User: What surface does this nanobody cover on its target, a bacterial four-helix bundle protein?

Target: MRNFQQLLIWQISHELNLTIYKISSSFPKEEIFGLTAQIRRAATSIPTNIAEGSGRNSDAEMKRFLIISTGSCSEVEYQLILSKDLAYITPAQFLELSEQVTTIRRMIHSFISRLG

Starting nanobody: EVQLVESGGGLVQPGGSLRLSCAASGFTVSDLSIGWFRQAPGQEREFVALISRSGRRIDYSDSAKGRFTISRDNAKNTVYLQMNSLKPEDTGVYFCAASFSALWSFDESVRQYWGQGTQVTVSS

Predicted complex (target, then binder):
């Protein structure tokens, strides 16, 4: 078992999630149960699965939850594209957040590669 | 755990050069934005230079532009600050810092990782 709060992949995923909550608070009210809820759920899933995997007793289980986190990264990537195309976020916000998600996914894969 | 260790500081005459090194451990230097900051006695810490995660964005303070160059060596997991044409006002403790945010600001809500600093003294 690992203390998830000490993991860099958790720390940066949590920071991304806070940013997603902040930017999605400005989405149109019509999206509260639509895109706003969907992107927040996907973004929250990233650090949540890192934390859950950290609470497990084996590297195989840790790897399983980290793989789920990478799937959530792909979900967020799509939802950021949609948010940009609907003009809910600026192109600058899109580029920054997409780079953050891509970096997180790469770092999770690197972490997985170091598991036995 | 993220760690940053600065080295390369020292005493230099005005007009001289120094190269500072920031050795990173616990992360790959291309995964975080990394910058240099300095603090003179009795002064607040000020921005000097930054290189983004991708390396495509490089920023300098007005006082550093034209004289200092930030660079990154991924193989050595190290970021450098080449300081040329040093002046007495460049004297201070130089800190390496890292942040996940692509926008380099000292917003308290943005997580930041700091080294302990290396002393640069430019004596006239």

Model: It covers a helical face running from Leu8 to Lys22 and from Glu96 to Met107, where hydrophobic side chains lie among glutamines and charged residues. All structures and outcomes here are computed predictions about the interface, not measurements. Numbering is sequential along each chain, not by an antibody scheme.

User: Binder residues Ile34 in CDR1 and Glu108 in CDR3 have no stable target contacts. Is Ile34Thr with Glu108Pro bad news for binding?

Model: No, good news: predicted binding rises sharply, making this design the incumbent, the best so far and the base for further substitutions. Neither new residue engages the target, but binder Ser101 gains side-chain and backbone hydrogen bonds to target Glu15, while binder Arg53 stops resting on target Gln100. The loops may settle differently, though neither substitution can be credited alone.

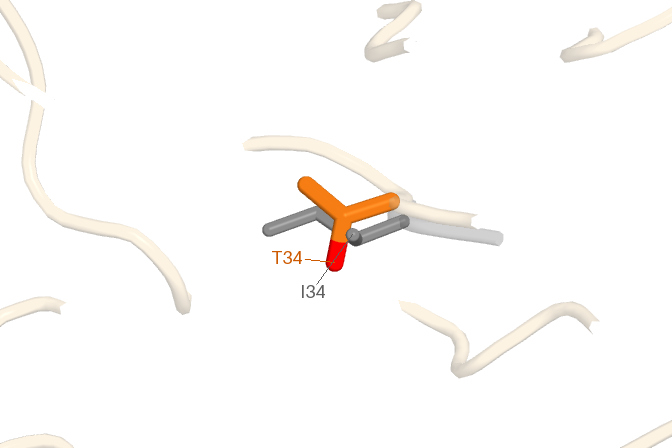
Ile34Thr, with the old side chain gray and the new one orange; target residues, otherwise blue, are too distant to appear. Here and below, any dashes link polar atoms that lie close in one sampled model; the discussion ignores those that don't recur across predictions.

User: Arg111 in CDR3 lies against target Gln11. Claim: Arg111His and the incumbent bind about equally. True or false?

Model: False; the variant is predicted to bind far worse. No reliable pose emerges. The shorter, mostly neutral histidine may lack the reach or charge that suits this spot.

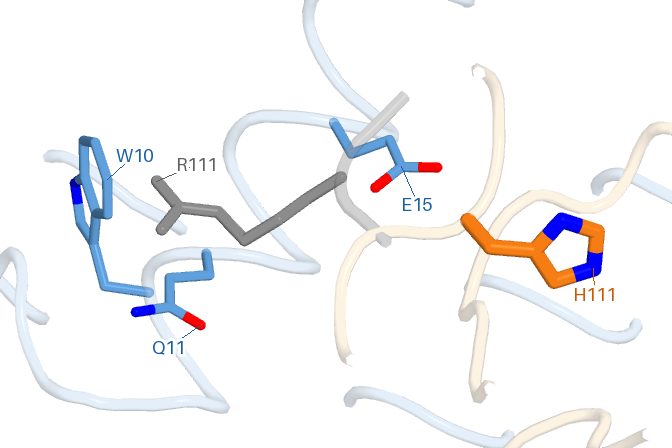
Arg111His laid onto the earlier design's pose, with target Trp10, Gln11 and Glu15.

User: Phe27 in CDR1 grazes target Leu8, and Arg53 in CDR2 forms salt bridges with target Glu96 and Glu99. Rank Phe27Tyr with Arg53Asp against the incumbent: which binds more strongly?

Model: The incumbent, by a wide predicted margin. The variant cannot be placed with confidence. Aspartate probably repels the glutamates that arginine attracts, although Phe27Tyr may contribute.

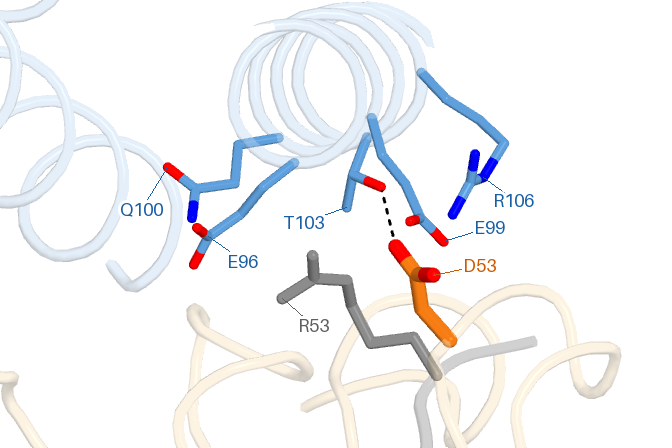
Arg53Asp with target Glu96, Glu99, Gln100, Thr103 and Arg106.

User: Trp104 in CDR3 has no consistent target contact. Real talk, is Trp104Gly bad news?

Model: No, predicted binding improves, and this design becomes the incumbent. Gly104 also has no lasting contact, but the backbone hydrogen bond to target Glu15 passes from binder Ser101 to binder Arg111. Trading a bulky ring for flexible glycine may let CDR3 sit more comfortably.

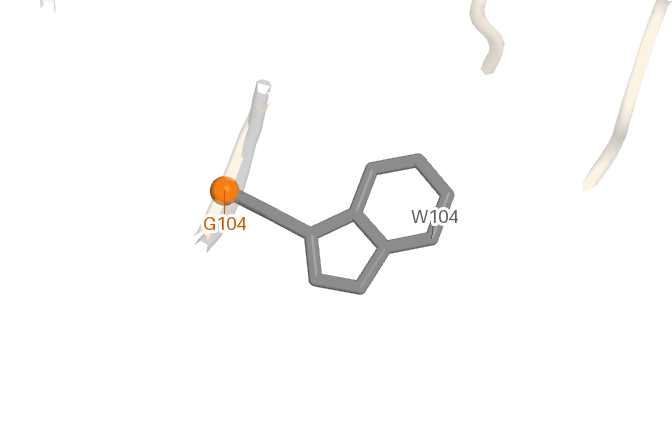
Trp104Gly, with no target residue near enough to draw.

User: Binder Arg53 still pairs with target Glu96 and Glu99. Claim: Arg53Leu binds about as well as the incumbent. True or false?

Model: False; modelled binding is much weaker. Leu53 only brushes target Gln100 and Thr103, and binder Ser54 picks up a hydrogen bond to target Glu99. That apparently cannot replace a positive charge on this acidic patch.

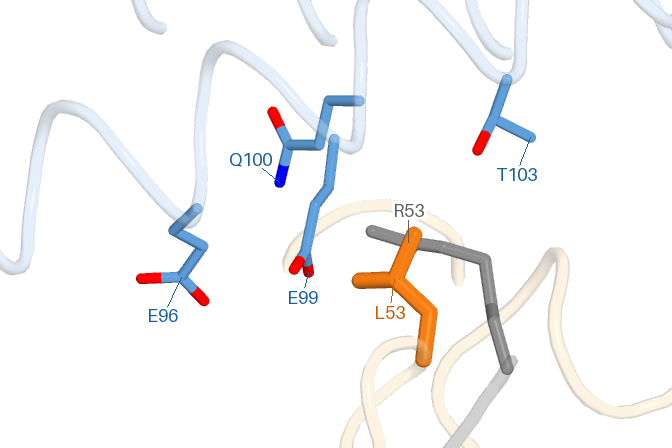
Arg53Leu with target Glu96, Glu99, Gln100 and Thr103.

User: Binder Arg111 now rests on target Gln11 and has a backbone hydrogen bond to Glu15. Which binds more strongly, Arg111Ala or the incumbent?

Model: The incumbent is predicted to be far stronger. The variant has no dependable pose. Since alanine keeps the same backbone groups and histidine also fares badly, arginine's long, charged side chain seems to matter.

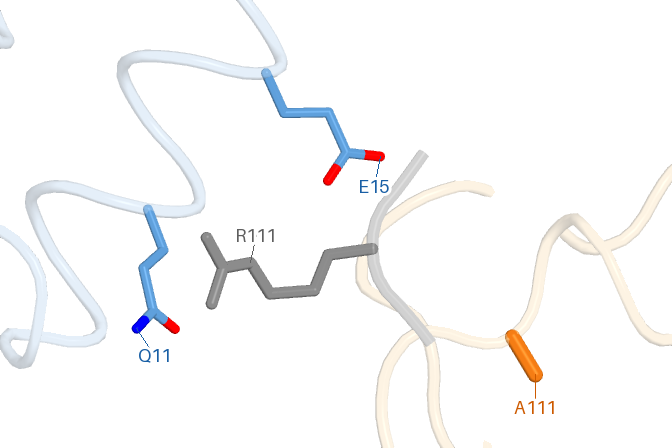
Arg111Ala laid onto the earlier design's pose, with target Gln11 and Glu15.

User: Ser105 and Pro108 in CDR3 lack stable target contacts. Is Ser105Arg with Pro108Ser bad news?

Model: Yes, predicted binding suffers. The new residues do not engage the target either, so contacts don't explain it. Losing proline's rigidity is one possibility, but the added arginine could matter too.

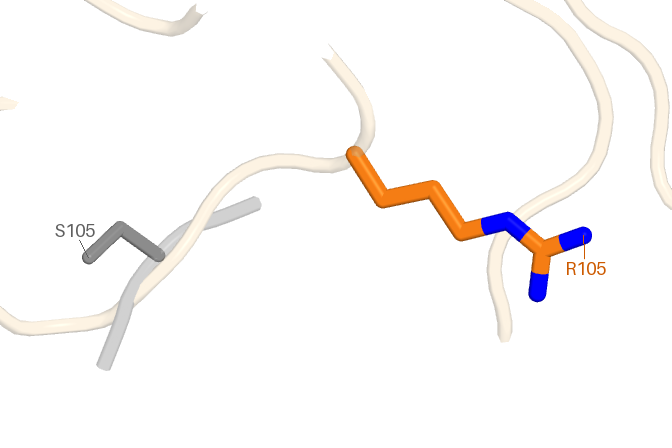
Ser105Arg, with the old binder laid onto the new pose and no target residue near enough to draw.

User: In CDR3, Ser99 has no regular target partner, while Ser101 hydrogen-bonds to target Glu15. Claim: Ser99Arg with Ser101Tyr matches the incumbent. True or false?

Model: False; it is expected to bind far worse. Its placement is uncertain. The larger side chains may crowd the loop or disrupt the bond to Glu15, and their effects cannot be separated.

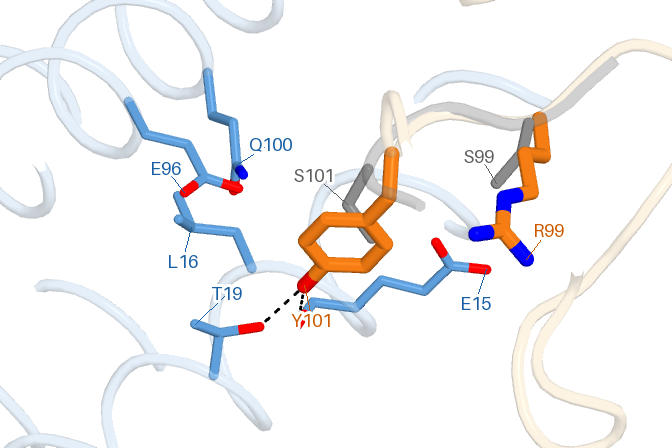
Ser101Tyr and Ser99Arg with target Glu15, Leu16, Thr19, Glu96 and Gln100.

User: Binder Arg53 bridges to target Glu96 and Glu99, and Tyr113 in CDR3 hydrogen-bonds to target Gln11. How does Arg53Asn with Tyr113Phe rank against the incumbent?

Model: The incumbent binds much more strongly in the predictions. No convincing pose appears for the variant. Asparagine lacks the charge for the salt bridges and phenylalanine lacks the hydroxyl for the hydrogen bond, so either loss could be responsible.

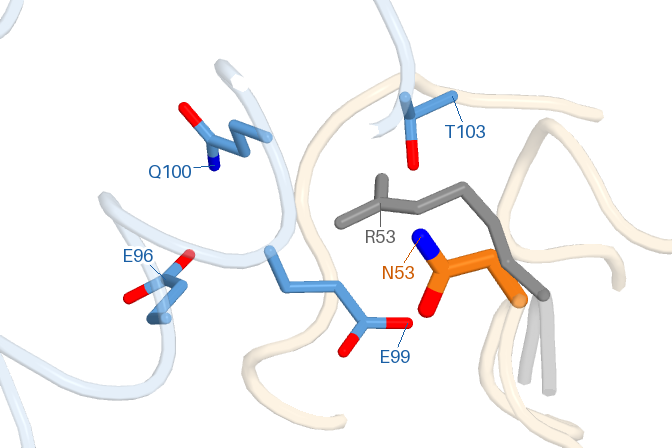
Arg53Asn with target Glu96, Glu99, Gln100 and Thr103.

User: Phe100 in CDR3 nestles among target Ile12, Gln100, Thr103 and Ile104. Real talk, is Phe100Tyr bad news?

Model: Yes, predicted binding suffers badly. The variant has no trustworthy pose. Tyrosine adds only a hydroxyl, which suggests that this pocket is too snug or too hydrophobic to accept it.

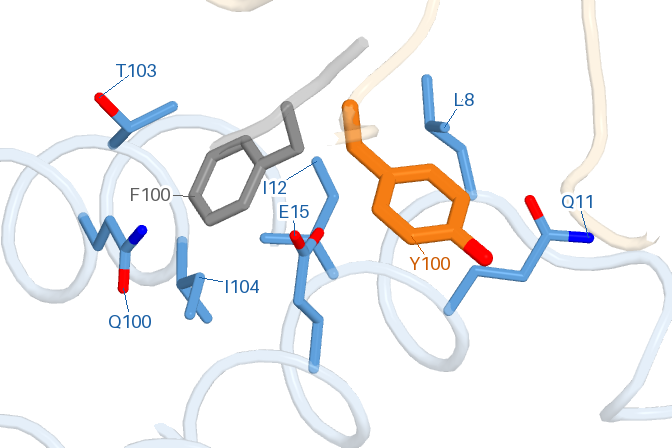
Phe100Tyr with target Leu8, Gln11, Ile12, Glu15, Gln100, Thr103 and Ile104.

User: In CDR3, Phe106 makes no stable target contact and Val110 skims target Glu15. Claim: Phe106Trp with Val110Leu binds about as well as the incumbent. True or false?

Model: False; computed binding is weaker. Trp106 finds no partner, while Leu110 sits more fully against Glu15, so the contacts don't account for the decline. Extra bulk may disturb the loop.

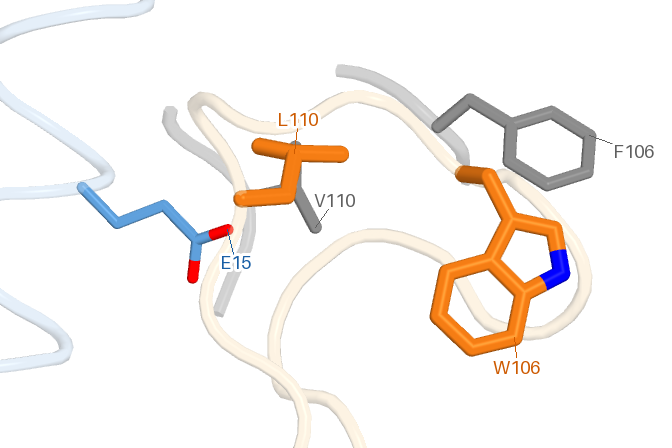
Val110Leu and Phe106Trp with target Glu15.

User: Asp31 in CDR1 forms a salt bridge with target Arg106 and leans on Met107. Ser109 in CDR3 lightly touches target Glu15 and Leu18. Rank Asp31Tyr with Ser109Val against the incumbent.

Model: The incumbent is predicted to bind far more strongly. The variant's position is unresolved. Losing the charge opposite Arg106 is a plausible cause, though branched valine might also strain CDR3.

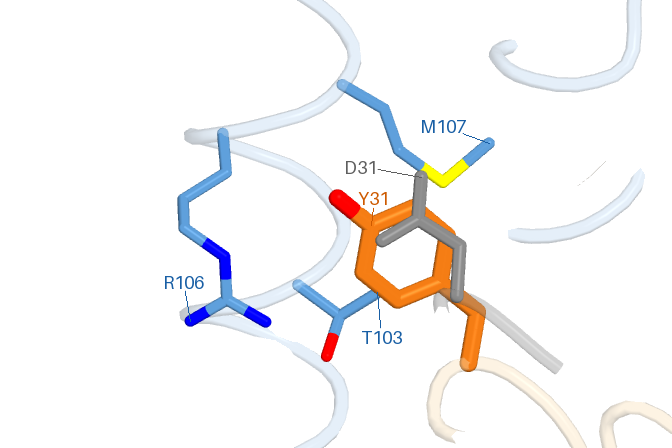
Asp31Tyr with target Thr103, Arg106 and Met107.

User: Binder Arg53 pairs with target Glu96 and Glu99, whereas binder Ser105 has no consistent partner. Is Arg53Leu with Ser105Tyr bad news?

Model: Yes, predicted binding drops steeply, and no reliable pose emerges. Arg53Leu alone causes a large drop, so the missing salt bridges probably suffice to explain this. Ser105Tyr offers no rescue.

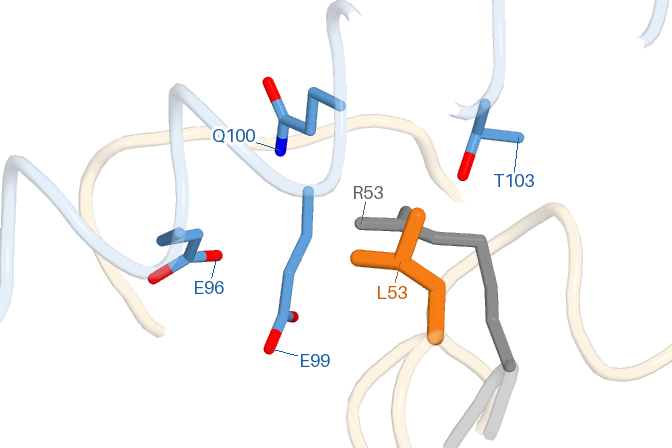
Arg53Leu beside target Glu96, Glu99, Gln100 and Thr103.

User: Binder Phe100 contacts target Ile12, Gln100, Thr103 and Ile104, and Asp107 in CDR3 just reaches target Lys22. Claim: Phe100Ile with Asp107Phe matches the incumbent. True or false?

Model: False; modelled binding is far worse. The nanobody shifts, putting Ile100 against target Gln11, Ile12 and Glu15, with a backbone hydrogen bond to target Gln100. Phe107 has no stable contact. Binder Arg53 gains packing and hydrogen bonding with target Gln100 and a bond to the backbone of Glu96, but binder Ser101 and Arg111 lose their bonds to target Glu15. Isoleucine may fill the pocket less well than a flat ring, though Asp107Phe could share the blame.

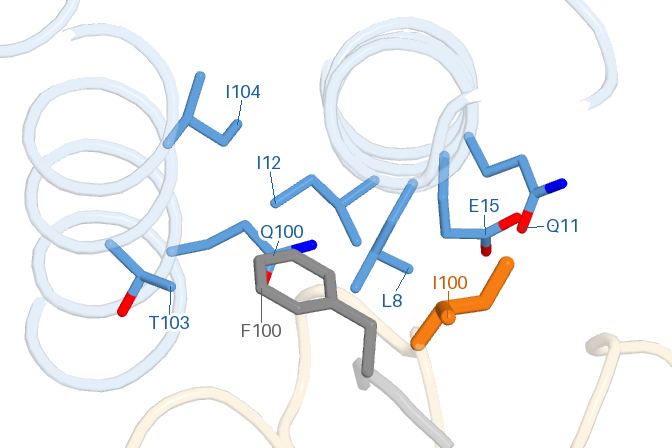
Phe100Ile with target Leu8, Gln11, Ile12, Glu15, Gln100, Thr103 and Ile104.

User: Binder Asp31 meets target Arg106 and Met107, and binder Tyr113 hydrogen-bonds to target Gln11. Which binds more strongly, Asp31Leu with Tyr113Leu or the incumbent?

Model: The incumbent, by a large predicted margin. Leu31 keeps the Met107 contact without the salt bridge, and Leu113 has no steady partner. The pose moves: binder Phe100 leaves target Gln100 and Thr103, and framework Val2 leaves target Leu8. Binder Arg53 gains contacts with target Gln100 and the Glu96 backbone, and binder Ser54 bonds to target Glu99. The lost polar interactions may together help keep the nanobody aligned.

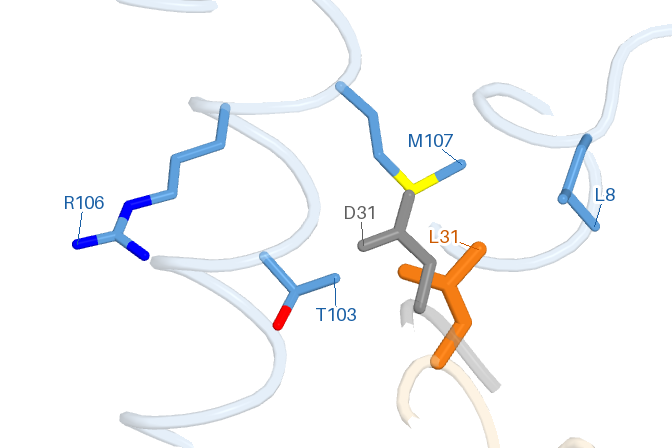
Asp31Leu with target Leu8, Thr103, Arg106 and Met107.

User: Binder Phe100 occupies the pocket by target Ile12 and Ile104, and binder Ser101 bonds to target Glu15. Is Phe100Tyr with Ser101Gly bad news?

Model: Yes, expected binding falls heavily, and the variant cannot be placed reliably. Phe100Tyr alone is very costly, and any flexibility from glycine, which also removes serine's hydroxyl, apparently fails to compensate.

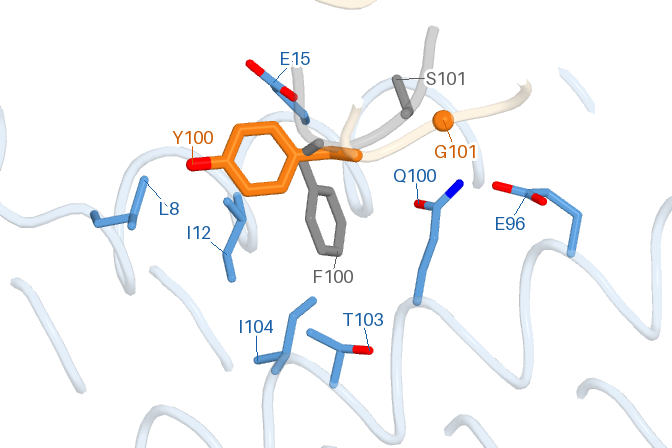
Phe100Tyr and Ser101Gly with target Leu8, Ile12, Glu15, Glu96, Gln100, Thr103 and Ile104.

User: Which design is best overall?

Model: The one carrying Ile34Thr, Trp104Gly and Glu108Pro. It is predicted to bind far better than the start, with moderate confidence in its interface.

Its sequence: EVQLVESGGGLVQPGGSLRLSCAASGFTVSDLSTGWFRQAPGQEREFVALISRSGRRIDYSDSAKGRFTISRDNAKNTVYLQMNSLKPEDTGVYFCAASFSALGSFDPSVRQYWGQGTQVTVSS

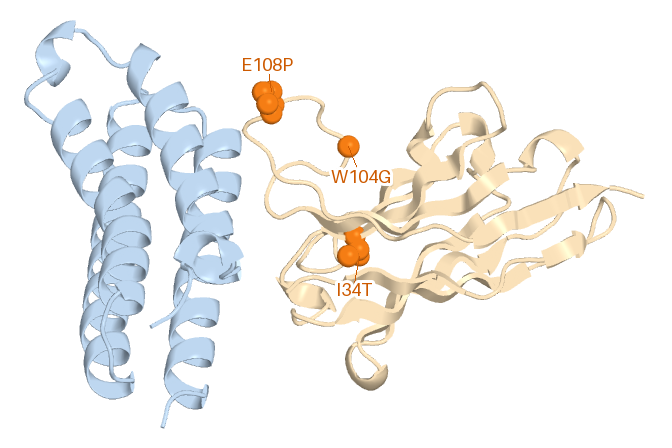
The whole final complex, with the target pale blue, the binder pale orange and the side chains that differ from the start as orange spheres.

User: What does this target want from a binder?

Model: The predictions favor a hydrophobic anchor flanked by matched charges. On the binder, that means phenylalanine at 100 against target Ile12 and Ile104, positive Arg53 facing target Glu96 and Glu99, and long Arg111 along target Gln11 with its backbone bonded to Glu15.

They also favor keeping acidic Asp31 opposite target Arg106, and the hydroxyls of Ser101 and Tyr113 for target Glu15 and Gln11, though that evidence comes from paired substitutions. Away from direct contact, they prefer glycine at binder position 104, and threonine at 34 together with proline at 108, perhaps for loop shape.

They argue against removing the charge at binder position 53, shortening Arg111 or adding a hydroxyl to Phe100, and more tentatively against adding bulk elsewhere in CDR3.